Student: The target is an AraC family transcriptional regulator from Streptomyces, possibly just one domain of it: MTLLTQSTTLARPSHRLVEIYDSDAYRTDSTAVAAAERNVVGSNGYHLYLFSLQSDLEVEVTVRVWDEPQPSPGEAEDFTEVSLESESGILVIGQFAFGPAAEMSLPRPGVYEGHVSWTGRIAAAEYYEHALRQIEDDWSTARIRQLWHDNPQPEQYTLDLWYVRESEPADDEVD

The starting design is a 65-residue minibinder: SKLSARDRYIIEQIKEAIANMRENGFDPWAAEILEREFDDRADDDDDDPEAVEIVDDLIEAALNQ

The predicted pose of the binder on its target:
């Protein structure tokens, strides 16, 4: 087995959500968002949502693409299986109104399967609670932003993907 | 200042989001998520009424363009 490509970025959640989607297909789905809110991860097969424990701290999102299926994480009981279609072969890590955090090229366009695993949510929550108690009324916005950025233990989300097939020709309309 | 540092931070974050949408194009879905963020903070944090009003005005102005 071979890791073909990997990308890691920090992303700012909005309403505790981070999105992952194909650069040419922004297909929002309120049902997938609700699923993420219940199960950490929600997806409609085109658009994936991650639901963080809080919204003030950036979260770490790692995407790894493999040449063959990977076993589920052994030590991480926190995972779920996903499917993600990328018609362009470019994934966007999205921050909603704050714009994209990163783009990543996949080895090829098509349908991918894999899993999302997550860790570090409790440690980040502990940092957040401690940090909130440090803020004084005379702090500037920049000082608060630095406090959030200095989190040494961000929530970590890892998407492991492998190619399974070509996209079917779409006859959808883009408006 | 009457506003806490936390309230000033929140207001600046909302202004940044609105500025980004104006520069890069208005997206109704992103605006909806931003509105949800505000609604949760207003309900859960007992924010200063002045901060709530400022946030309401900013979001309303962005949605009405």
């Amino acid at each position: 087995m071979t890791l073909l490509t990997q990308s890691t970025t920090l992303a700012r959640p909005s309403h505790r959500l981070v999105e992952i989607y194909d650069s040419d297909a922004y297909r929002t789905d309120s049902t997938a968002v609700a699923a993420a809110e219940r199960n950490v991860v929600g997806s409609n097969g085109y658009h994936l949502y991650l639901f963080s424990l809080q919204s003030d701290l950036e979260v770490e999102v790692t995407v790894r693409v493999w040449d063959e299926p990977q076993p589920s994480p052994g030590e991480a009981e926190d995972f779920t299986e996903v499917s993600l279609e990328s018609e362009s072969g470019i994934l966007v890590i999205g921050q909603f109104a704050f714009g994209p955090a990163a783009e990543m090229s996949l080895p090829r366009p098509g349908v991918y399967e894999g899993h999302v695993s997550w860790t570090g949510r409790i440690a980040a929550a502990e940092y957040y609670e401690h940090a909130l108690r440090q803020i004084e009324d005379d702090w500037s916005t920049a000082r608060i932003r630095q406090l959030w950025h200095d989190n040494p233990q961000p929530e970590q989300y890892t998407l492991d993907l492998w190619y399974v097939r070509e996209s079917e020709p779409a006859d959808d309309e883009v408006d | 200042s009457k506003l806490s540092a936390r309230d000033r931070y929140i207001i600046e974050q909302i202004k940044e989001a609105i500025a980004n949408m104006r520069e890069n194009g208005f997206d109704p879905w992103a605006a909806e998520i931003l509105e949800r963020e505000f609604d949760d903070r207003a309900d859960d944090d007992d924010d200063d009424p002045e901060a709530v009003e400022i946030v309401d005005d900013l979001i309303e102005a962005a949605l009405n363009q």

Where do they meet?

Tutor: Every structure and outcome here is computed rather than measured. The binder's first helix runs past the target's Asp137, Trp139, Ile144 and Arg145 toward Ala97 and Phe98. Its second helix meets the target's Ser14, His15, Asp56 and Phe96. Each variant is compared with the parent, the best design so far.

Student: If we make Arg6Lys/Asn20Glu/Arg36Tyr, do we lose affinity?

Tutor: No, we are predicted to gain it, so this becomes the parent. In the first helix, Lys6 trades packing on target Leu132 for a hydrogen bond to its backbone and contact with Ile135. Glu20 stays against target Phe98 but loses the bond to Ala97. In the second helix, Tyr36 offers target His15 a ring in place of a positive charge. Any of the three could be responsible.

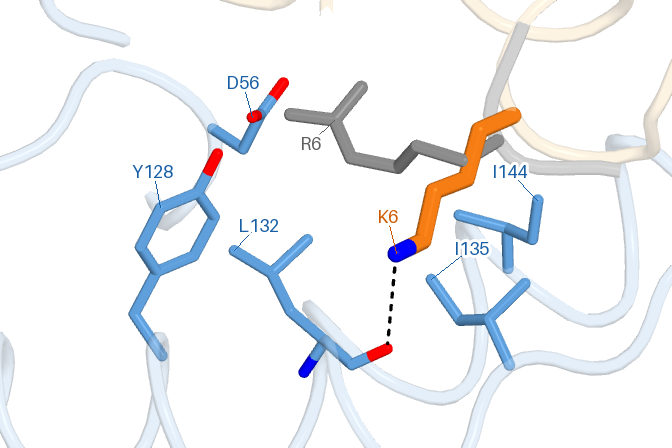
Arg6Lys near target Leu132 and Ile135, with the old side chain gray, the new one orange and target residues blue. These views use one predicted model apiece and draw its polar contacts as dashes; a bond that most other predictions lack is treated as absent in the text.

Student: Is Ala17Gly/Met21Arg likely to gain or lose affinity?

Tutor: Likely to lose a great deal, by prediction. Arg21 bonds to the backbone of target Phe96, but Gly17 gives up most of alanine's packing on target Ala97 and Phe98. Glycine may also destabilize the first helix.

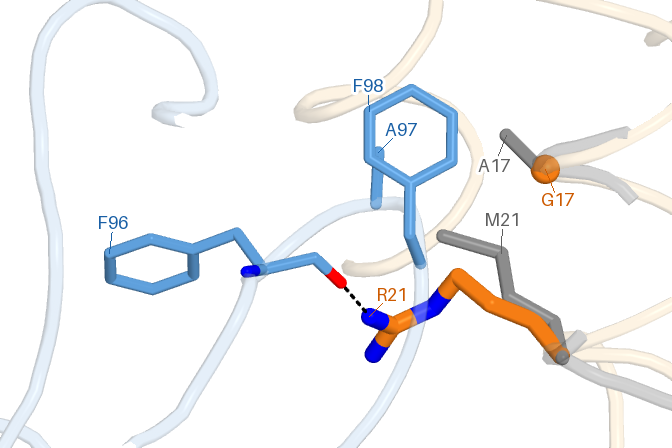
Met21Arg and Ala17Gly with target Phe96, Ala97 and Phe98.

Student: Is Ala5Phe/Tyr36Phe a stronger binder than the parent?

Tutor: No, it is predicted to be much weaker. Ala5 sits against target Asp137 and Trp139. Phe5 reaches Ile135 and Ile144 but leaves Trp139, while Phe36 only grazes target His15. Binder Tyr9 also loses target Asp56, so the added bulk may displace the helix.

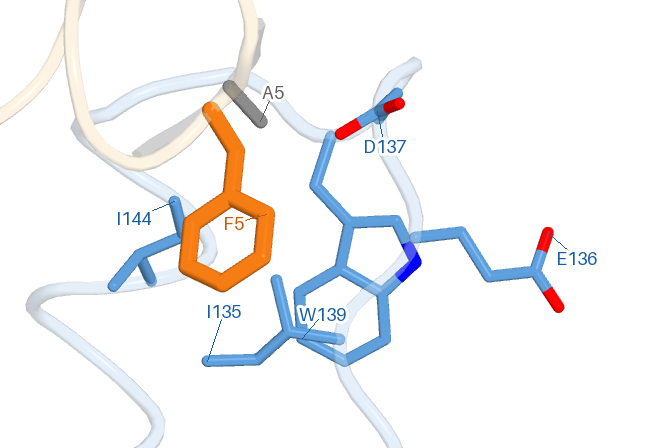
Ala5Phe with target Ile135, Asp137, Trp139 and Ile144.

Student: Would Ala5Arg/Tyr9His/Tyr36Ser/Arg41Tyr outcompete the parent?

Tutor: No, the prediction has it losing badly, with no reliable placement on the target. It alters several contacts at once, including Tyr9's hydrogen bonds to target Asp56 and Trp148 and Arg41's salt bridge to Asp56, so the cause is unresolved.

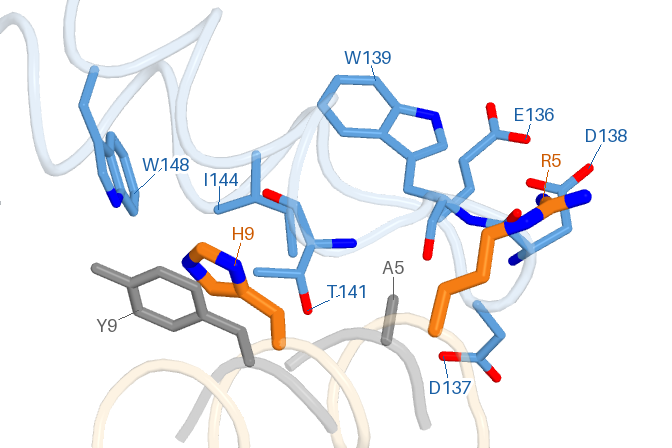
Tyr9His and Ala5Arg laid onto the parent's pose, near target Asp137, Trp139 and Trp148.

Student: So if I introduce Gln13Glu/Glu20Tyr/Trp29Tyr, does binding go down?

Tutor: No, predicted binding holds steady, and the parent stays. Glu13 forms salt bridges with target Arg12 and Arg145, and Tyr20 covers target Phe98 and Gly99. However, binder Glu16 loses Arg145, and Tyr29 drops tryptophan's contacts with target Thr28 and Phe96. These changes may cancel.

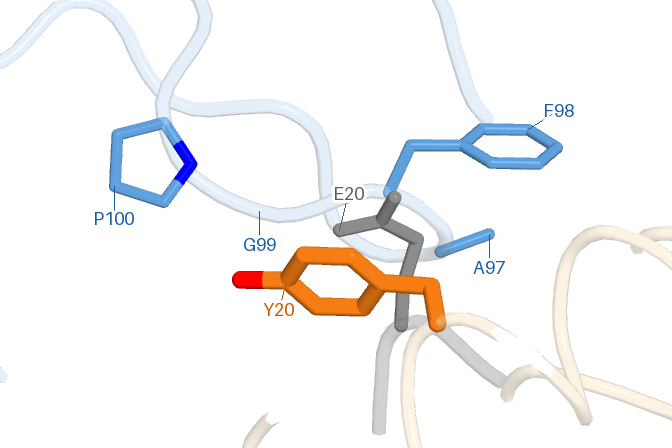
Glu20Tyr with target Phe98 and Gly99.

Student: How should Ala5Leu/Glu16Ile/Ala17Gly rank against the parent?

Tutor: Far below it in predicted binding, and its position on the target is uncertain. Isoleucine cannot replace Glu16's salt bridges to target Arg12 and Arg145. Enlarging Ala5 and shrinking Ala17 could also contribute.

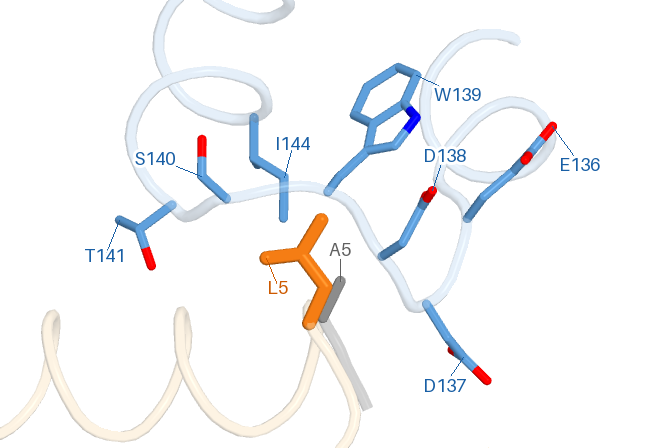
Ala5Leu laid onto the parent's pose, near target Asp137 and Trp139.

Student: Do we lose affinity with Gln13Val/Asp40Ile?

Tutor: No, computed affinity rises, making this the new parent. Val13 exchanges a hydrogen bond to target Arg145 for packing on Phe98. Ile40 gives up polar bonds to target Arg16 and Ser55 to rest on His15. Covering those rings with nonpolar side chains may be worth more than the lost bonds.

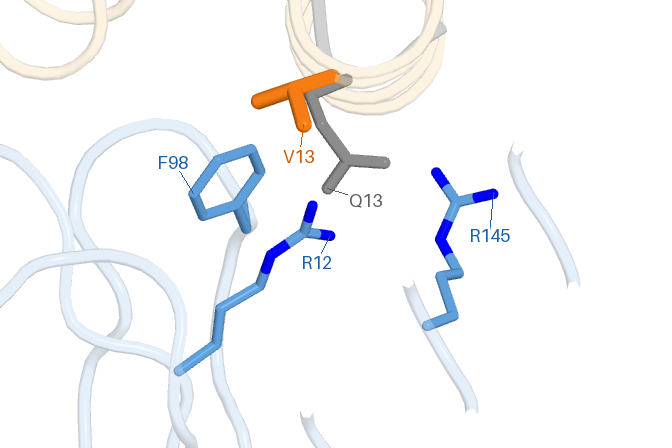
Gln13Val with target Arg12, Phe98 and Arg145.

Student: Assess whether Arg8Ile/Glu20Gln/Ile33Phe/Arg41Lys gains or loses affinity.

Tutor: It is expected to lose heavily. Gln20, Phe33 and Lys41 keep most of their contacts, including the salt bridge to target Asp56. The clearest suspect is Ile8, whose side chain cannot make arginine's hydrogen bonds to the backbone of target Asp137 and Trp139.

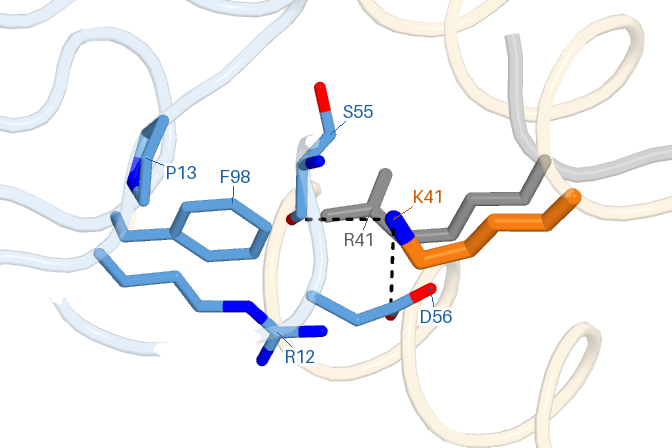
Arg41Lys with target Arg12, Ser55 and Asp56.

Student: Does Arg8Lys/Glu12Leu/Val13Ile/Glu16Gln bind more strongly than the parent?

Tutor: No, far more weakly in the model, and the binder sits differently. Lys8 finds no lasting partner, Ile13 leaves target Phe98, and neutral Gln16 loses both salt bridges. New contacts, Leu12 with target Ile144 and Gln16 with target Thr141, apparently don't compensate.

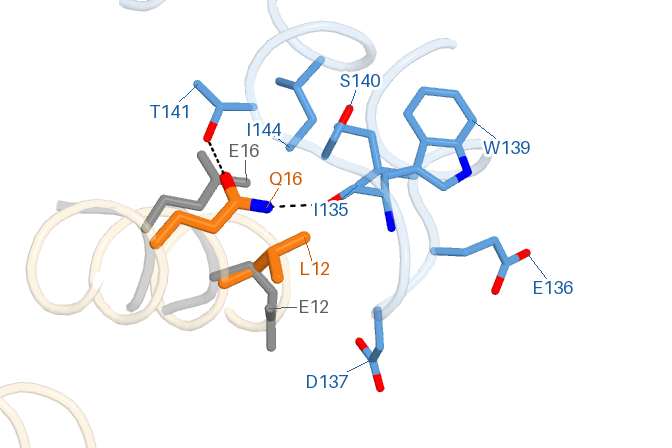
Glu16Gln and Glu12Leu near target Trp139, Thr141 and Ile144, with the old binder laid onto the new pose.

Student: Would Tyr36Arg/Ile40Phe/Arg41Tyr/Asp47Ile beat the parent to the target?

Tutor: No, it is predicted to fall far behind. Arg36 and Phe40 still touch target His15, and binder loop position 47 makes no stable contact either way. But Tyr41 loses target Ser55 and Asp56, and binder Tyr9 loses Asp56 too, which plausibly explains the drop.

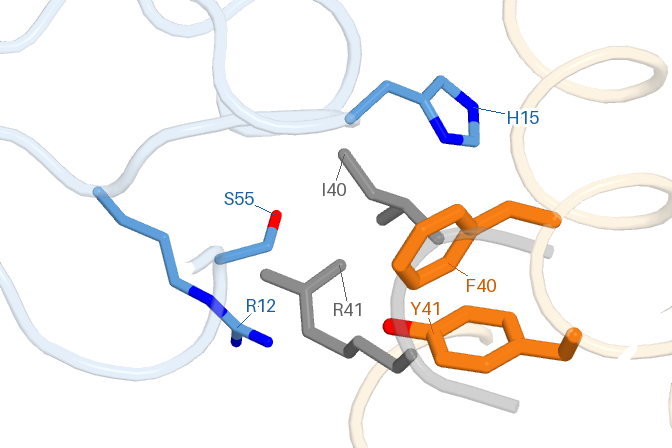
Arg41Tyr and Ile40Phe near target Arg12, His15 and Ser55, with the old binder laid onto the new pose.

Student: If I introduce Ala5Tyr/Glu37Thr/Arg41His, does binding go down?

Tutor: Yes, predicted binding drops sharply, and no convincing pose emerges. Glu37 hydrogen-bonds to target Ser14 and His15 and touches Ala97 and Phe98, a span probably beyond threonine. Ala5 and Arg41 change too, so the blame can't be divided.

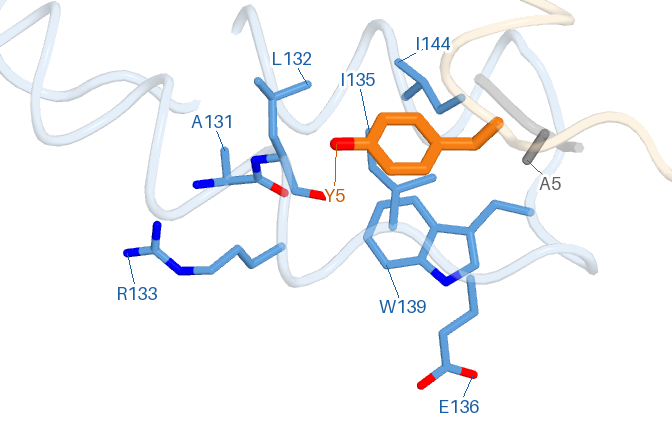
Ala5Tyr laid onto the parent's pose, near target Ile135, Trp139 and Ile144.

Student: Where does Ser4His/Ile40Leu rank?

Tutor: Below the parent in predicted binding. His4, just before the first helix, adds a hydrogen bond to target Asp137, and Leu40 still rests on target His15. Binder Ile33 loses target Phe96, but the contacts offer no clear explanation.

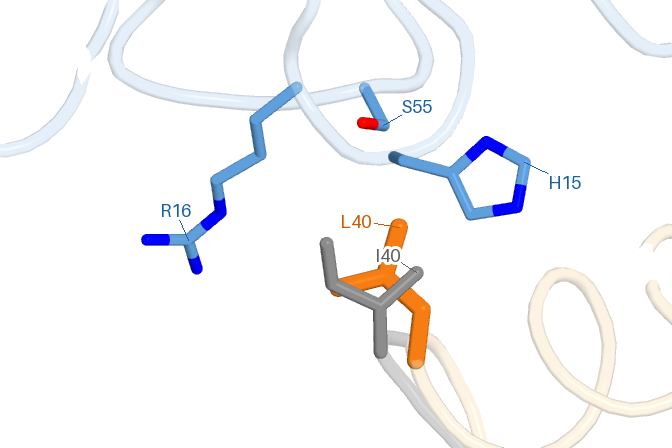
Ile40Leu with target His15, Arg16 and Ser55.

Student: If we make Met21Gln/Asn24Ser/Leu34Val/Asp45Ile, do we lose affinity?

Tutor: No, modelled affinity improves, and this becomes the parent. Met21 only brushes target Ala97, whereas Gln21's amide bonds to the backbone of Phe96 and Ala97. Ile45, in the second helix, finds nonpolar contact with target Leu132, and binder Asp44 gains a salt bridge to target Arg16. Ser24 and Val34 make no lasting contact, so the gain probably comes from those new interactions.

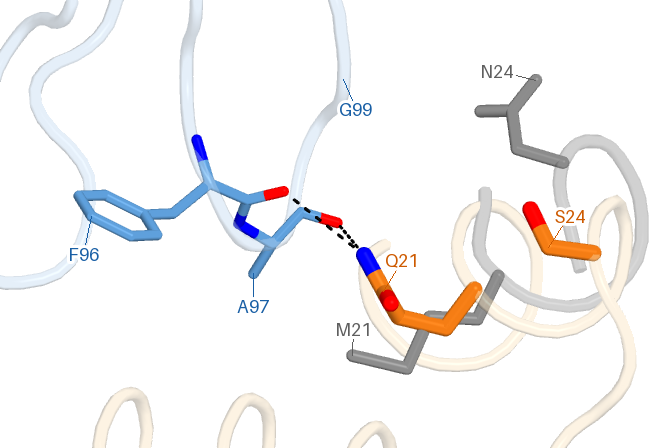
Met21Gln and Asn24Ser with target Phe96, Ala97 and Gly99.

Student: Is Glu53Gln/Ala61Glu likely to gain or lose affinity?

Tutor: Likely neither; predicted affinity holds, and we keep the parent. Both positions are in the third helix, off the interface before and after.

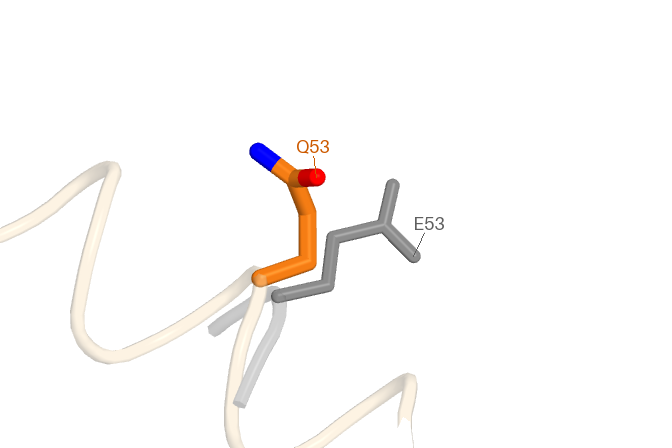
Glu53Gln, with no target residue close enough to draw.

Student: Is Glu35Gln/Asp43Tyr stronger than the parent?

Tutor: No, it is computed to be equivalent, so the parent stands. Both positions lie in the second helix, but neither the acids nor their replacements engage the target.

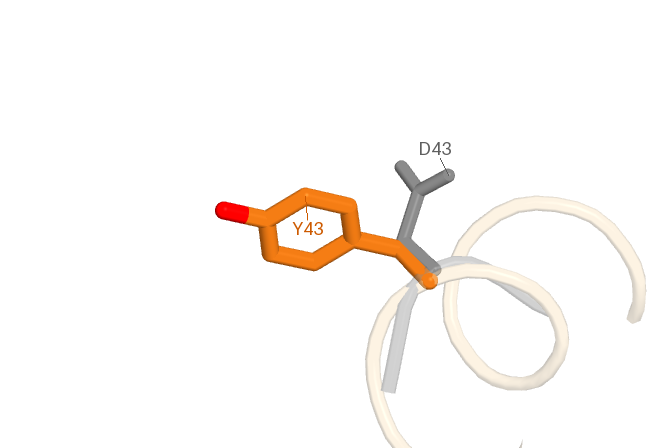
Asp43Tyr, with no target residue within drawing range.

Student: Would Ala30Ser/Glu53Gln outcompete the parent?

Tutor: Plausibly not; they look evenly matched in the prediction, and the parent remains. Neither position holds a target contact, though binder Arg41 loses some packing on target Asp56.

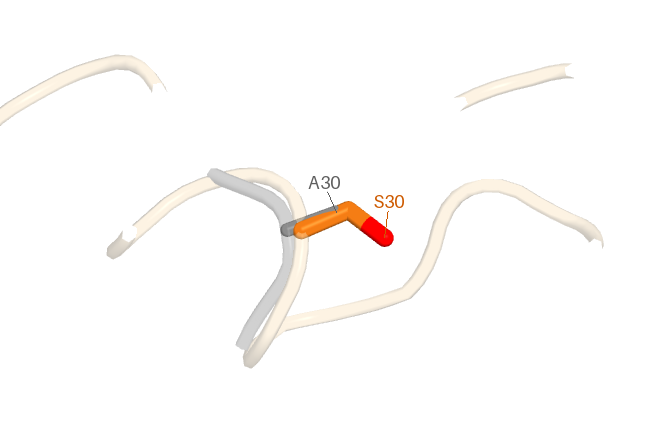
Ala30Ser, with no target residue near enough to show.

Student: Which design is best overall?

Tutor: The one combining Arg6Lys/Asn20Glu/Arg36Tyr, Gln13Val/Asp40Ile and Met21Gln/Asn24Ser/Leu34Val/Asp45Ile. It is predicted to bind far better than the start, with a confidently modelled interface: SKLSAKDRYIIEVIKEAIAEQRESGFDPWAAEIVEYEFDIRADDIDDDPEAVEIVDDLIEAALNQ

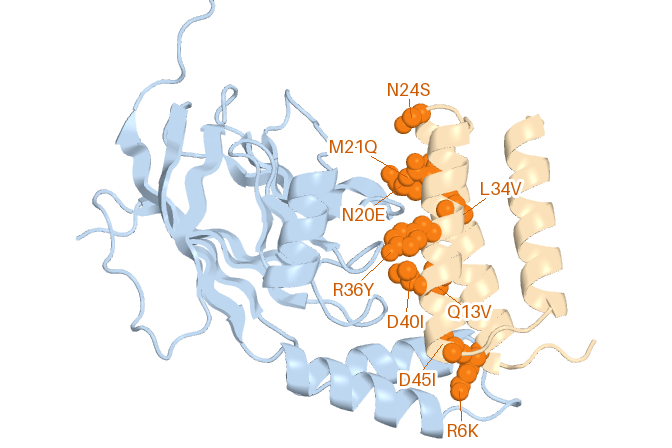
The whole final complex, with the target pale blue, the binder pale orange and side chains that differ from the start as orange spheres.

Student: What does this target want from a binder?

Tutor: Mutations always come in groups here, so each position's role is an inference. In the binder's first helix, the predictions favor small alanines at 5 and 17, Arg8 for the target's backbone at Asp137 and Trp139, and Tyr9 between target Asp56 and Trp148. They also favor Val13 on target Phe98, acidic Glu16 for target Arg12 and Arg145, and Gln21 for the target's backbone at Phe96 and Ala97.

In the second helix, they favor Tyr36, Glu37 and Ile40 around target His15, positively charged Arg41 at target Asp56, and nonpolar Ile45 on target Leu132.

They argue against bulk at binder position 5, glycine at 17, neutralizing Glu16, and replacing Arg8 or Arg41, even with lysine. The third-helix mutations make little predicted difference.